Engineer: The target is a cyanovirin-N domain-containing protein from Pezizomycotina, possibly just one domain of it: MYLPTLLLSTLTLLSTAHGCVKMTATISSGLSNTASLVIVDDGVKVCDGRINGCAGVISCSTSPRWHWAYIDMCKNSFDKGPRVQYQNDHGKWEWNGMSGSCNVMNCCGGNIPCTCRSCQYSLSAFC

The starting design is a 69-residue minibinder: QSPEKKAVKNLKKALKKNGFKKLLGDEKKVKKAIKEDKEVKKYIDVFAKDMDEEILLHFVMLQIKELAQ

Predicted starting complex, target first:
Amino acid sequence: MYLPTLLLSTLTLLSTAHGCVKMTATISSGLSNTASLVIVDDGVKVCDGRINGCAGVISCSTSPRWHWAYIDMCKNSFDKGPRVQYQNDHGKWEWNGMSGSCNVMNCCGGNIPCTCRSCQYSLSAFC
Amino acid sequence: QSPEKKAVKNLKKALKKNGFKKLLGDEKKVKKAIKEDKEVKKYIDVFAKDMDEEILLHFVMLQIKELAQ
């Protein structure tokens, strides 16, 4: 006599090839240059890194396979924002700029004029 | 372990074995060393289909930084 096994149907939703990608970047410029980039891919923070200089690769988590991101502010204006490349399990994309704004300040002190900028940028894709 | 994660692990091992940790933060020396070290170049070239030369250099510099931590 065959006893029916209760199957817990774990319905695994076959995801489409895309999810919502949200990026934020902070650019510091003046006496030294740094960049930080955070990528939230379908609600999961997959990249969170900082580089010295105006361009570099950001370390990313590797679930389920691997992710990497590249941020580049070396050739773009502050109005245009950084260039970003991002690769995940589904593909590789590039955005040549991000929306944002800058705080501009004198960071040398005294009567010596110099300009420092702290800029925040964001971009949403596939949302 | 994915093939990509294994490839990164193998690259890190090759960088460590060939003394690339001492080049931490020195982009010019890393760029020169990549061209001159045939063993390391072999592991770097795995990523060349995904990354252009500029990005690949920065990717290697990141791996060196992670080895130094």
């Amino acid at each position: 006599m065959y006893l029916p096994t209760l199957l817990l149907s774990t319905l695994t939703l076959l995801s489409t090839a895309h999810g919502c990608v949200k990026m934020t970047a902070t650019i510091s410029s003046g006496l030294s240059n740094t960049a930080s980039l955070v990528i939230v891919d379908d609600g999961v923070k997959v990249c969170d890194g900082r580089i010295n200089g105006c361009a570099g690769v950001i370390s990313c988590s590797t679930s389920p396979r691997w992710h990497w991101a590249y941020i580049d502010m070396c050739k773009n204006s502050f109005d245009k924002g950084p260039r970003v490349q991002y690769q995940n399990d589904h593909g590789k994309w590039e955005w040549n700029g991000m929306s944002g704004s800058c705080n501009v300040m004198n960071c040398c002190g005294g009567n010596i004029p110099c300009t420092c900028r702290s800029c925040q940028y964001s971009l949403s894709a596939f949302c | 372990q994915s093939p990509e994660k294994k490839a990164v692990k193998n690259l890190k091992k090759a960088l460590k074995k060939n003394g690339f940790k001492k080049l931490l933060g020195d982009e010019k020396k890393v760029k020169k060393a990549i061209k001159e070290d045939k063993e390391v170049k072999k592991y770097i070239d795995v990523f060349a289909k995904d990354m252009d030369e500029e990005i690949l250099l920065h990717f290697v510099m990141l791996q060196i930084k992670e080895l130094a931590q």

Where do they meet?

Analyst: Every structure and binding outcome here is a computer prediction, not a measurement. The binder's fourth helix lies across target strands bearing Val57, Trp68 and Tyr70. Its first and third helices reach a target loop that includes Thr62, Arg65 and Trp66.

Engineer: The first trial makes His58→Tyr, Leu62→Tyr and Glu66→Lys in the binder's fourth helix. What happens?

Analyst: His58 rests against target Ala55, Gly56 and Tyr70, Leu62 against Val57, and Glu66 grazes Ser59. Predicted binding is greatly reduced, with no reliable bound pose. The tyrosines may crowd the strands, though no single substitution can be blamed. The starting design remains the parent sequence, the one each trial builds on.

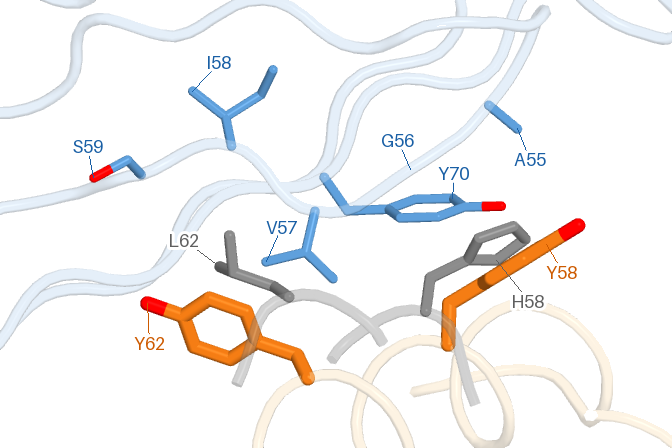
His58→Tyr and Leu62→Tyr near target Gly56, Val57 and Tyr70, with old side chains gray, new ones orange and target residues blue. In every panel, a dashed line is a polar contact in that particular model; a bond that most other predictions lack is treated as absent in the text.

Engineer: What about Pro3→Ile, in the first helix?

Analyst: Pro3 has no consistent contact with the target. The variant is expected to be a much weaker binder and is set aside. It has no dependable placement, which the contacts don't explain.

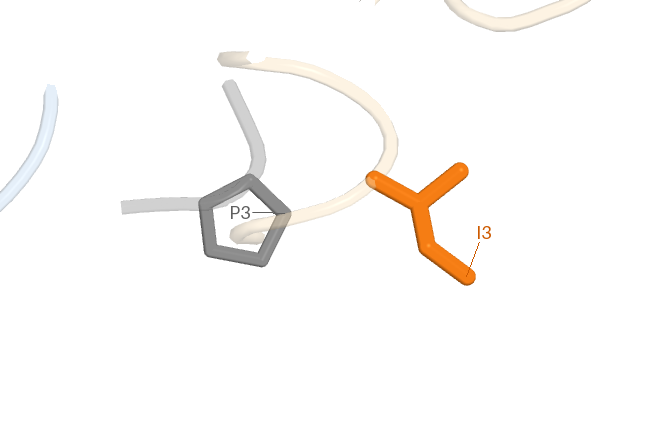
Pro3→Ile overlaid on the parent's pose, with no target residue close enough to draw.

Engineer: And Ile34→Met in the second helix, with Ile44→Val and Asp50→Glu in the third?

Analyst: Neither isoleucine steadily touches the target, while Asp50 has a backbone hydrogen bond to target Lys92. Predicted binding is improved, and all three substitutions enter the parent sequence. Glu50 keeps that bond and also leans on target Gln87, although binder Ile55 loses touch with target Gln85. Met34 and Val44 make no lasting target contact. Glutamate's extra methylene plausibly supplies useful reach, but its effect isn't isolated.

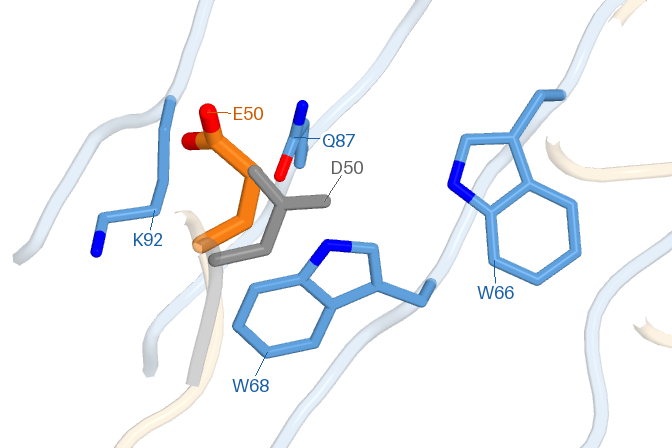
Asp50→Glu beside target Trp66, Trp68, Gln87 and Lys92.

Engineer: How does Leu62→Ser fare on that parent?

Analyst: Leu62 sits against target Val57. The result is a large predicted loss, with no convincing complex. Serine is small and polar, so it probably cannot cover the valine's hydrophobic side chain as leucine does.

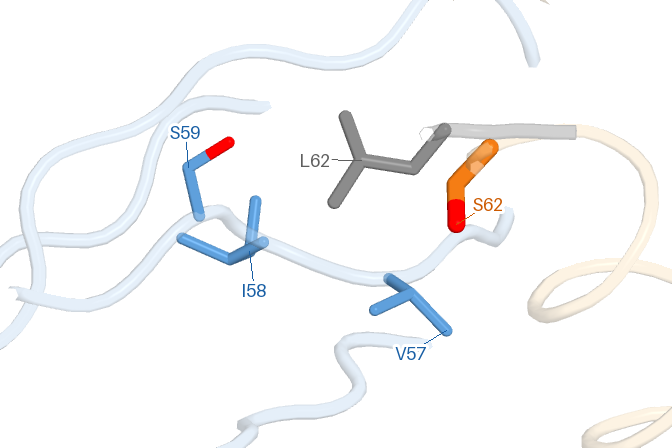
Leu62→Ser near target Val57, Ile58 and Ser59.

Engineer: What does Ile55→Phe do, in the same helix?

Analyst: Ile55 nestles against target Trp68 and Tyr70. The substitution is expected to reduce affinity sharply, and the binder's position becomes uncertain. Aromatic neighbors don't guarantee room for another ring, and this spot may need isoleucine's compact, branched shape.

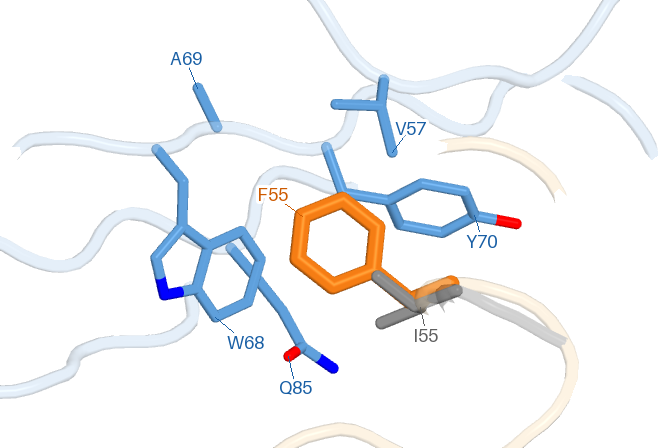
Ile55→Phe overlaid on the parent's pose, by target Val57, Trp68 and Tyr70.

Engineer: Next come Phe47→Ala, Glu54→Thr and Phe59→Ser, across the third and fourth helices.

Analyst: Both phenylalanines contact target Trp66, and Phe59 also meets Val57. Glu54 only brushes target Tyr70 in this parent. Predicted binding is much reduced, and no clear pose emerges. Removing both rings likely strips the hydrophobic cover from Trp66, though the three effects can't be separated.

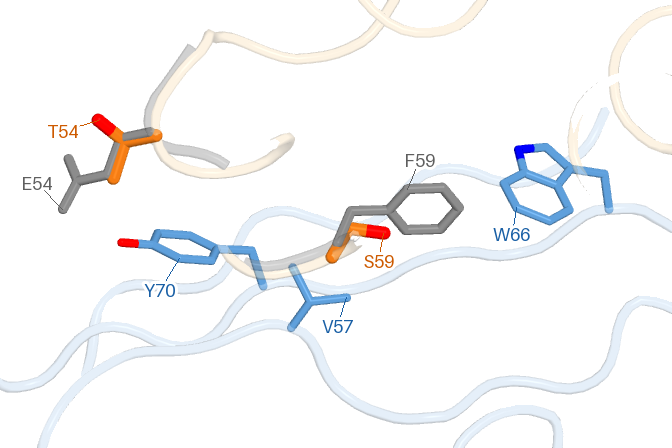
Phe59→Ser and Glu54→Thr on the parent's pose, with target Val57, Trp66 and Tyr70.

Engineer: And Glu66→Tyr, near the binder's C-terminus?

Analyst: Here Glu66 hydrogen-bonds to target Ser59. The variant is expected to be a far weaker binder, without a well-defined bound position. A carboxylate is a good acceptor for a serine hydroxyl, and neither tyrosine nor the earlier lysine may be able to reproduce that pairing.

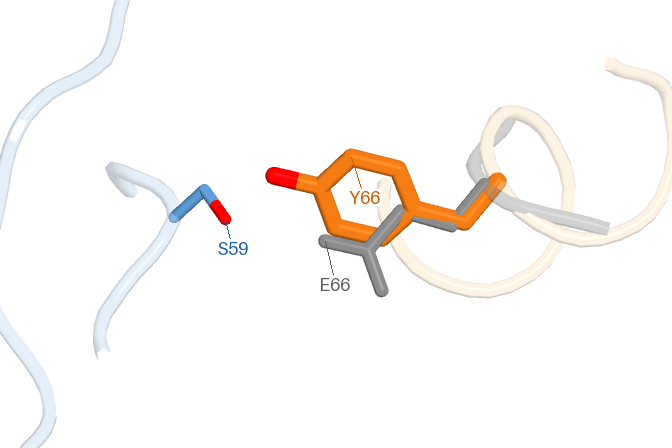
Glu66→Tyr on the parent's pose, next to target Ser59.

Engineer: What happens with Ile55→Trp?

Analyst: This again replaces the isoleucine lying against target Trp68 and Tyr70. There is a large predicted loss, and the binder can't be placed reliably. Together with the phenylalanine result, it suggests that shape matters more here than added hydrophobic surface.

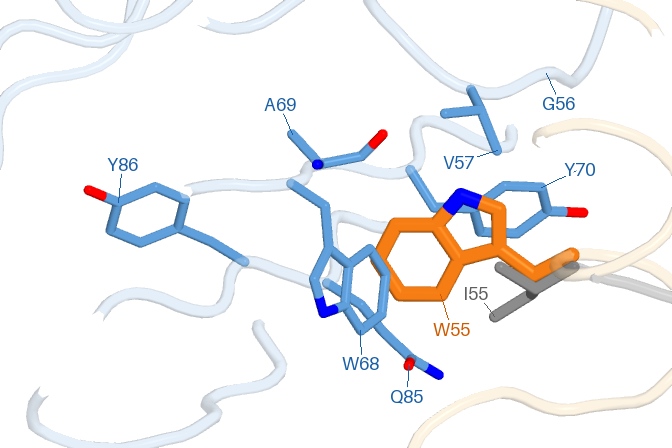
Ile55→Trp on the parent's pose, among target Val57, Trp68, Tyr70 and Gln85.

Engineer: What about three leucines: Glu50→Leu, Glu54→Leu and Ile55→Leu?

Analyst: On the target, Glu50 meets Gln87 and Lys92, Glu54 skims Tyr70, and Ile55 touches Trp68 and Tyr70. The set is expected to reduce affinity greatly, leaving no trustworthy pose. Leucine cannot replace the glutamates' polar chemistry, and it branches differently from isoleucine. Either could contribute.

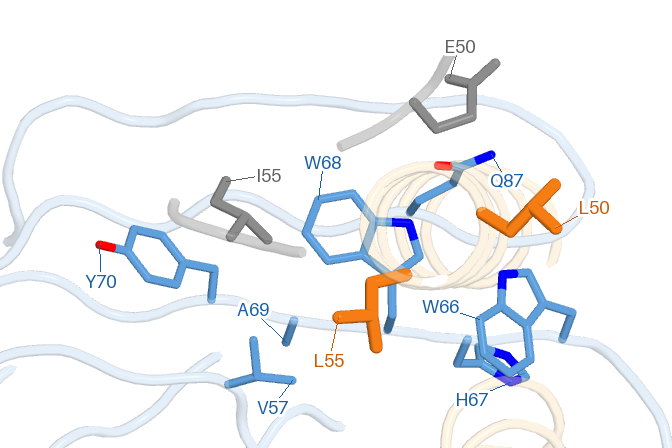
Ile55→Leu and Glu50→Leu on the parent's pose, near target Trp66, Trp68, Tyr70 and Gln87.

Engineer: And Glu50→Asn with Glu54→Pro?

Analyst: Glu50 has the same target partners, Gln87 and Lys92, and Glu54 its light touch on Tyr70. Predicted binding is heavily reduced, with no settled arrangement. Asparagine is shorter than glutamate and uncharged, while proline restricts the backbone and might disturb the fourth helix.

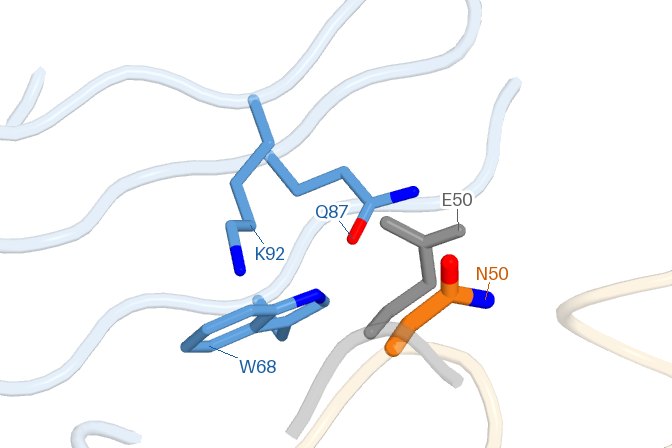
Glu50→Asn on the parent's pose, beside target Trp68, Gln87 and Lys92.

Engineer: How about Phe47→Val and Met51→Glu?

Analyst: Phe47 lies on target Trp66, and Met51, in the loop before the binder's fourth helix, lies on target Trp68. This is expected to be a much weaker binder, and its docking is unresolved. Valine offers less surface, and glutamate would put a charge against a largely nonpolar ring, so both tryptophan contacts may suffer.

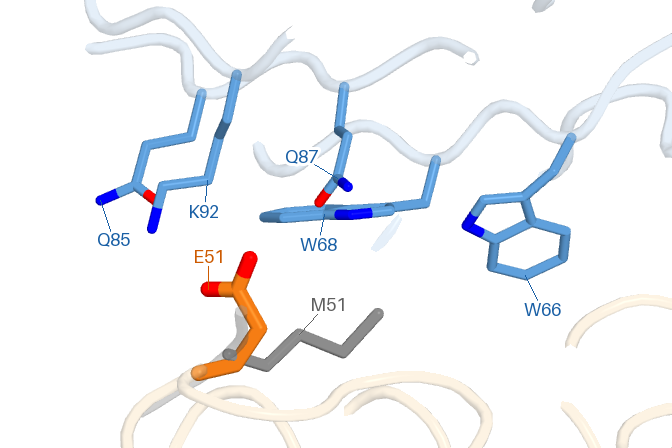
Met51→Glu on the parent's pose, near target Trp66, Trp68 and Gln87.

Engineer: What does Met51→Phe do alone?

Analyst: It replaces the methionine against target Trp68. The predicted loss is large, with no credible pose, so the parent sequence stays as it is. Being hydrophobic evidently isn't enough. Methionine's flexible, unbranched chain may fit where a rigid ring cannot.

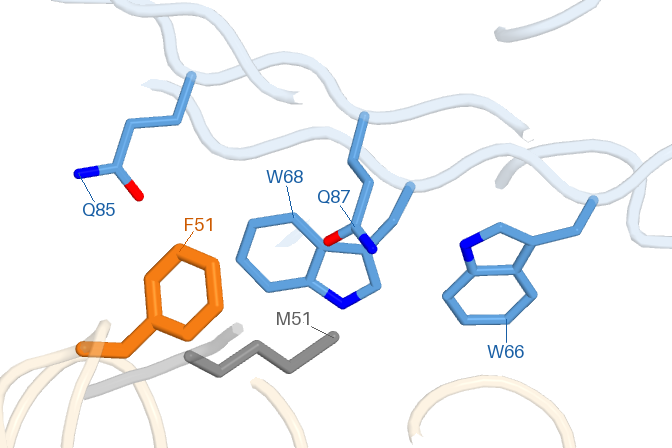
Met51→Phe among target Trp66, Trp68, Gln85 and Gln87.

Engineer: What about Pro3→Ile with Val8→Leu, in the first helix?

Analyst: Pro3 has no regular target partner, and Val8 touches target Trp66 in this parent. The pair is expected to enhance affinity, and both are carried forward. Ile3 makes no steady contact either, Leu8 rests on target Thr62, and binder Lys5 gains contact with target Ser63. Leucine's longer reach may seat the helix better on that loop. Pro3→Ile alone fared badly, but on a different parent, so the credit remains uncertain.

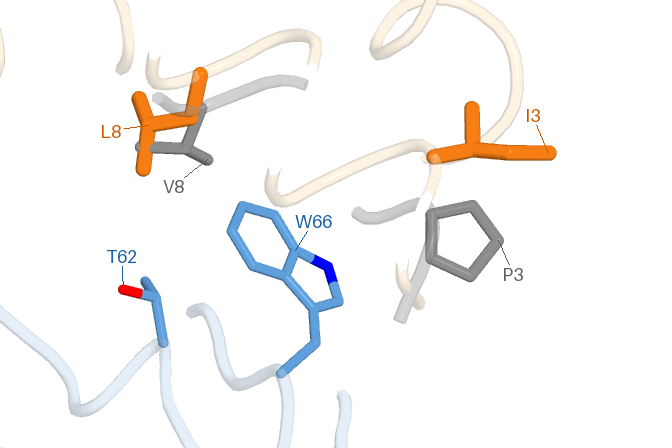
Val8→Leu and Pro3→Ile, with target Thr62 and Trp66.

Engineer: From that parent sequence, what do Met51→Gly and Ile55→Leu do?

Analyst: Both original residues contact target Trp68, and Ile55 also meets Tyr70. Predicted binding is greatly reduced, and the complex is poorly defined. Glycine removes one side chain and leucine reshapes the other, which probably undoes the packing around Trp68.

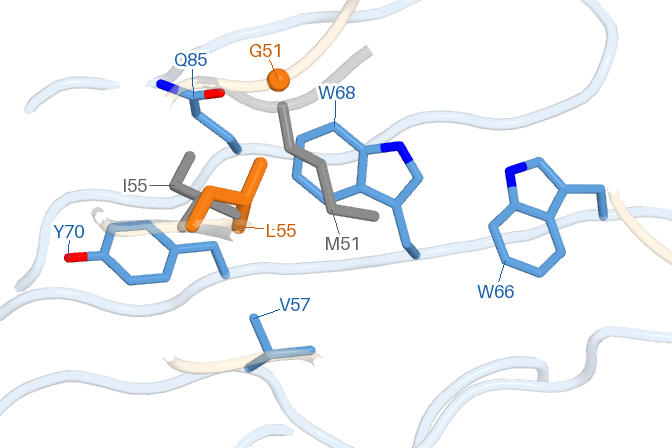
Ile55→Leu and Met51→Gly on the parent's pose, by target Trp66, Trp68 and Tyr70.

Engineer: And Gln1→Asn, Glu50→Asn and Ile55→Met?

Analyst: Gln1, at the binder's tip, just grazes target Trp66. Glu50 now hydrogen-bonds to target Trp66 and Trp68, besides meeting Gln87 and Lys92, and Ile55 still adjoins Trp68 and Tyr70. A large predicted loss follows, with no firm placement. Asparagine may be too short for that network, and methionine lacks isoleucine's branch, but neither is tested alone.

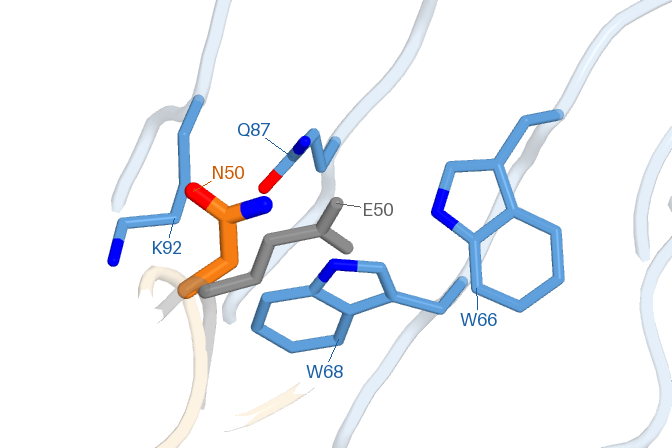
Glu50→Asn on the parent's pose, with target Trp66, Trp68, Gln87 and Lys92.

Engineer: How do Glu4→Val and Leu62→Val fare?

Analyst: Glu4, in the first helix, lies along target Trp66, and Leu62 covers target Val57. Together they are expected to reduce affinity steeply, and no pose is convincing. Valine is shorter than either residue and less favorable in helices, so lost reach and weakened helices are both possible causes.

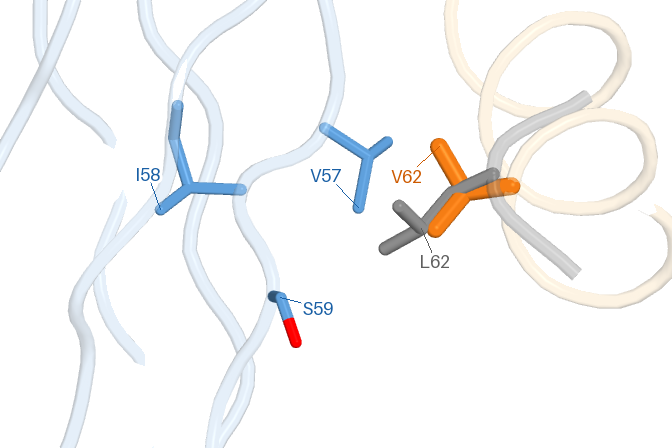
Leu62→Val beside target Val57, Ile58 and Ser59.

Engineer: What about Phe47→Met and Glu50→Ile, in the third helix?

Analyst: Phe47 touches target Trp66, while Glu50 bonds to both tryptophans and meets Gln87 and Lys92. The variant is expected to be a far weaker binder, though this time there is a pose to inspect. Met47 and Ile50 both contact Trp66, and the backbone bond to Lys92 survives. The hydrogen bonds to the tryptophans and the Gln87 contact disappear, and binder Phe59 parts from Trp66. Nonpolar packing seems a poor replacement for glutamate's bonds, although losing the Phe47 ring may matter too.

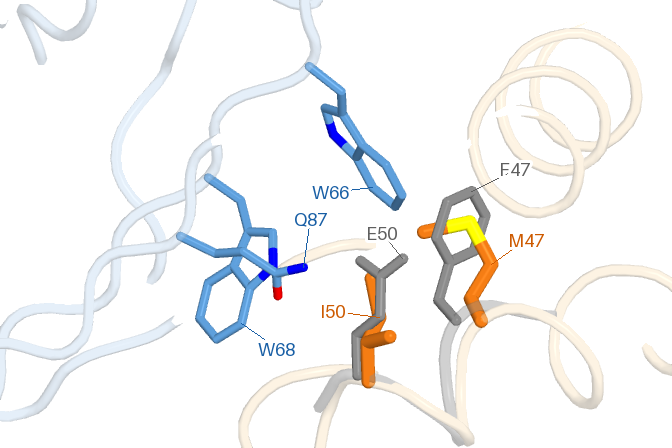
Glu50→Ile and Phe47→Met near target Trp66, Trp68 and Gln87.

Engineer: And Lys5→Gln, in the first helix?

Analyst: Lys5 lies against target Ser63 and Pro64 and hydrogen-bonds to the Pro64 backbone. The variant is expected to be a stronger binder and becomes the parent sequence. Gln5 gives up that packing but bonds to the backbone of both Thr62 and Pro64. Its neutral amide can donate and accept hydrogen bonds, which likely suits the loop's exposed backbone better than lysine's charged tip.

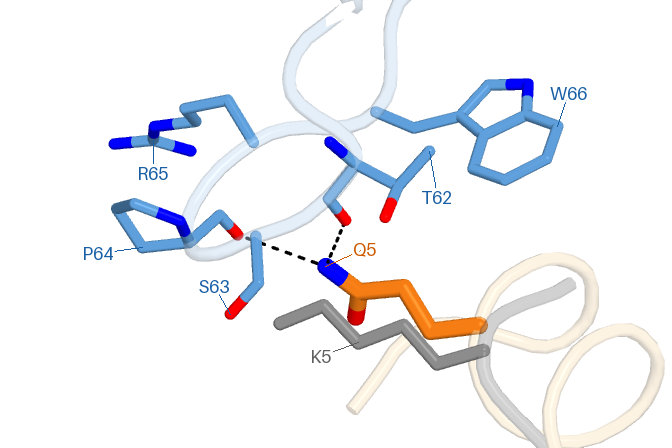
Lys5→Gln alongside target Thr62, Ser63 and Pro64.

Engineer: What happens with Glu4→Gly, Leu8→Tyr and Lys21→Thr?

Analyst: Glu4 contacts target Trp66, and Leu8 now touches both Thr62 and Trp66. Lys21, in a binder loop, has no stable target contact. Predicted binding is much reduced, with no reliable pose, and the parent is kept. Glycine may loosen the first helix and tyrosine may crowd the target loop, but their shares are unknown.

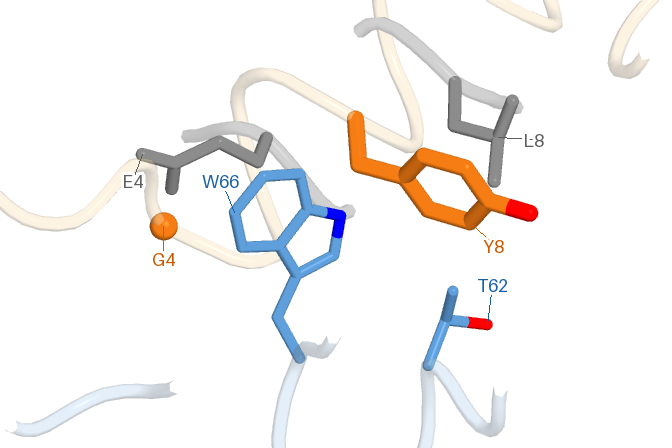
Leu8→Tyr and Glu4→Gly with target Thr62 and Trp66.

Engineer: Which design comes out best overall?

Analyst: The one carrying Pro3→Ile, Lys5→Gln, Val8→Leu, Ile34→Met, Ile44→Val and Asp50→Glu. It is expected to be a much stronger binder than the starting design, and its interface is predicted with confidence. Its sequence is: QSIEQKALKNLKKALKKNGFKKLLGDEKKVKKAMKEDKEVKKYVDVFAKEMDEEILLHFVMLQIKELAQ

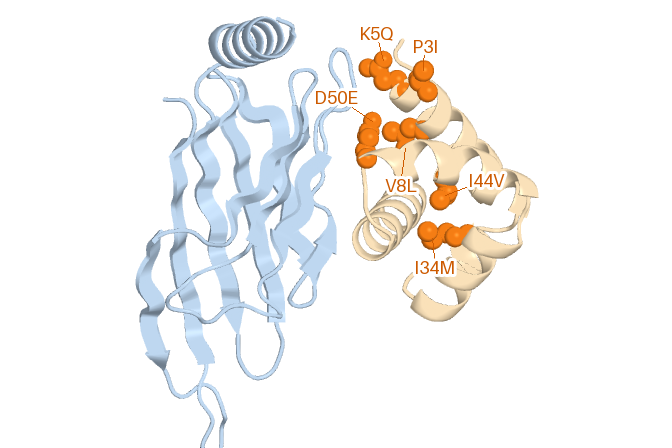
The whole final complex, with the target pale blue, the binder pale orange and side chains that differ from the start as orange spheres.

Engineer: So what does this target want from a binder?

Analyst: The predictions favor closely fitted side chains over target Val57, Trp66, Trp68 and Tyr70. Single substitutions support a flexible methionine at binder position 51, a compact isoleucine at 55 and a leucine at 62. Binder Phe47 and Phe59 supply rings against target Trp66, Glu4 and Leu8 also flank it, and His58 lies over the strands, though these five change only in combinations.

Around that core, they favor polar groups with suitable reach: glutamine at binder position 5 for the target loop's backbone, glutamate at 50 for the two tryptophans, and glutamate at 66 for Ser59. Binder Glu54 bonds to target Tyr70 but sits near the like-charged Asp72, so its own value is unclear.

They disfavor aromatic replacements at binder positions 51, 55 and 66, a small polar residue at 62, and combinations that remove the phenylalanine rings or the carboxylate at 50.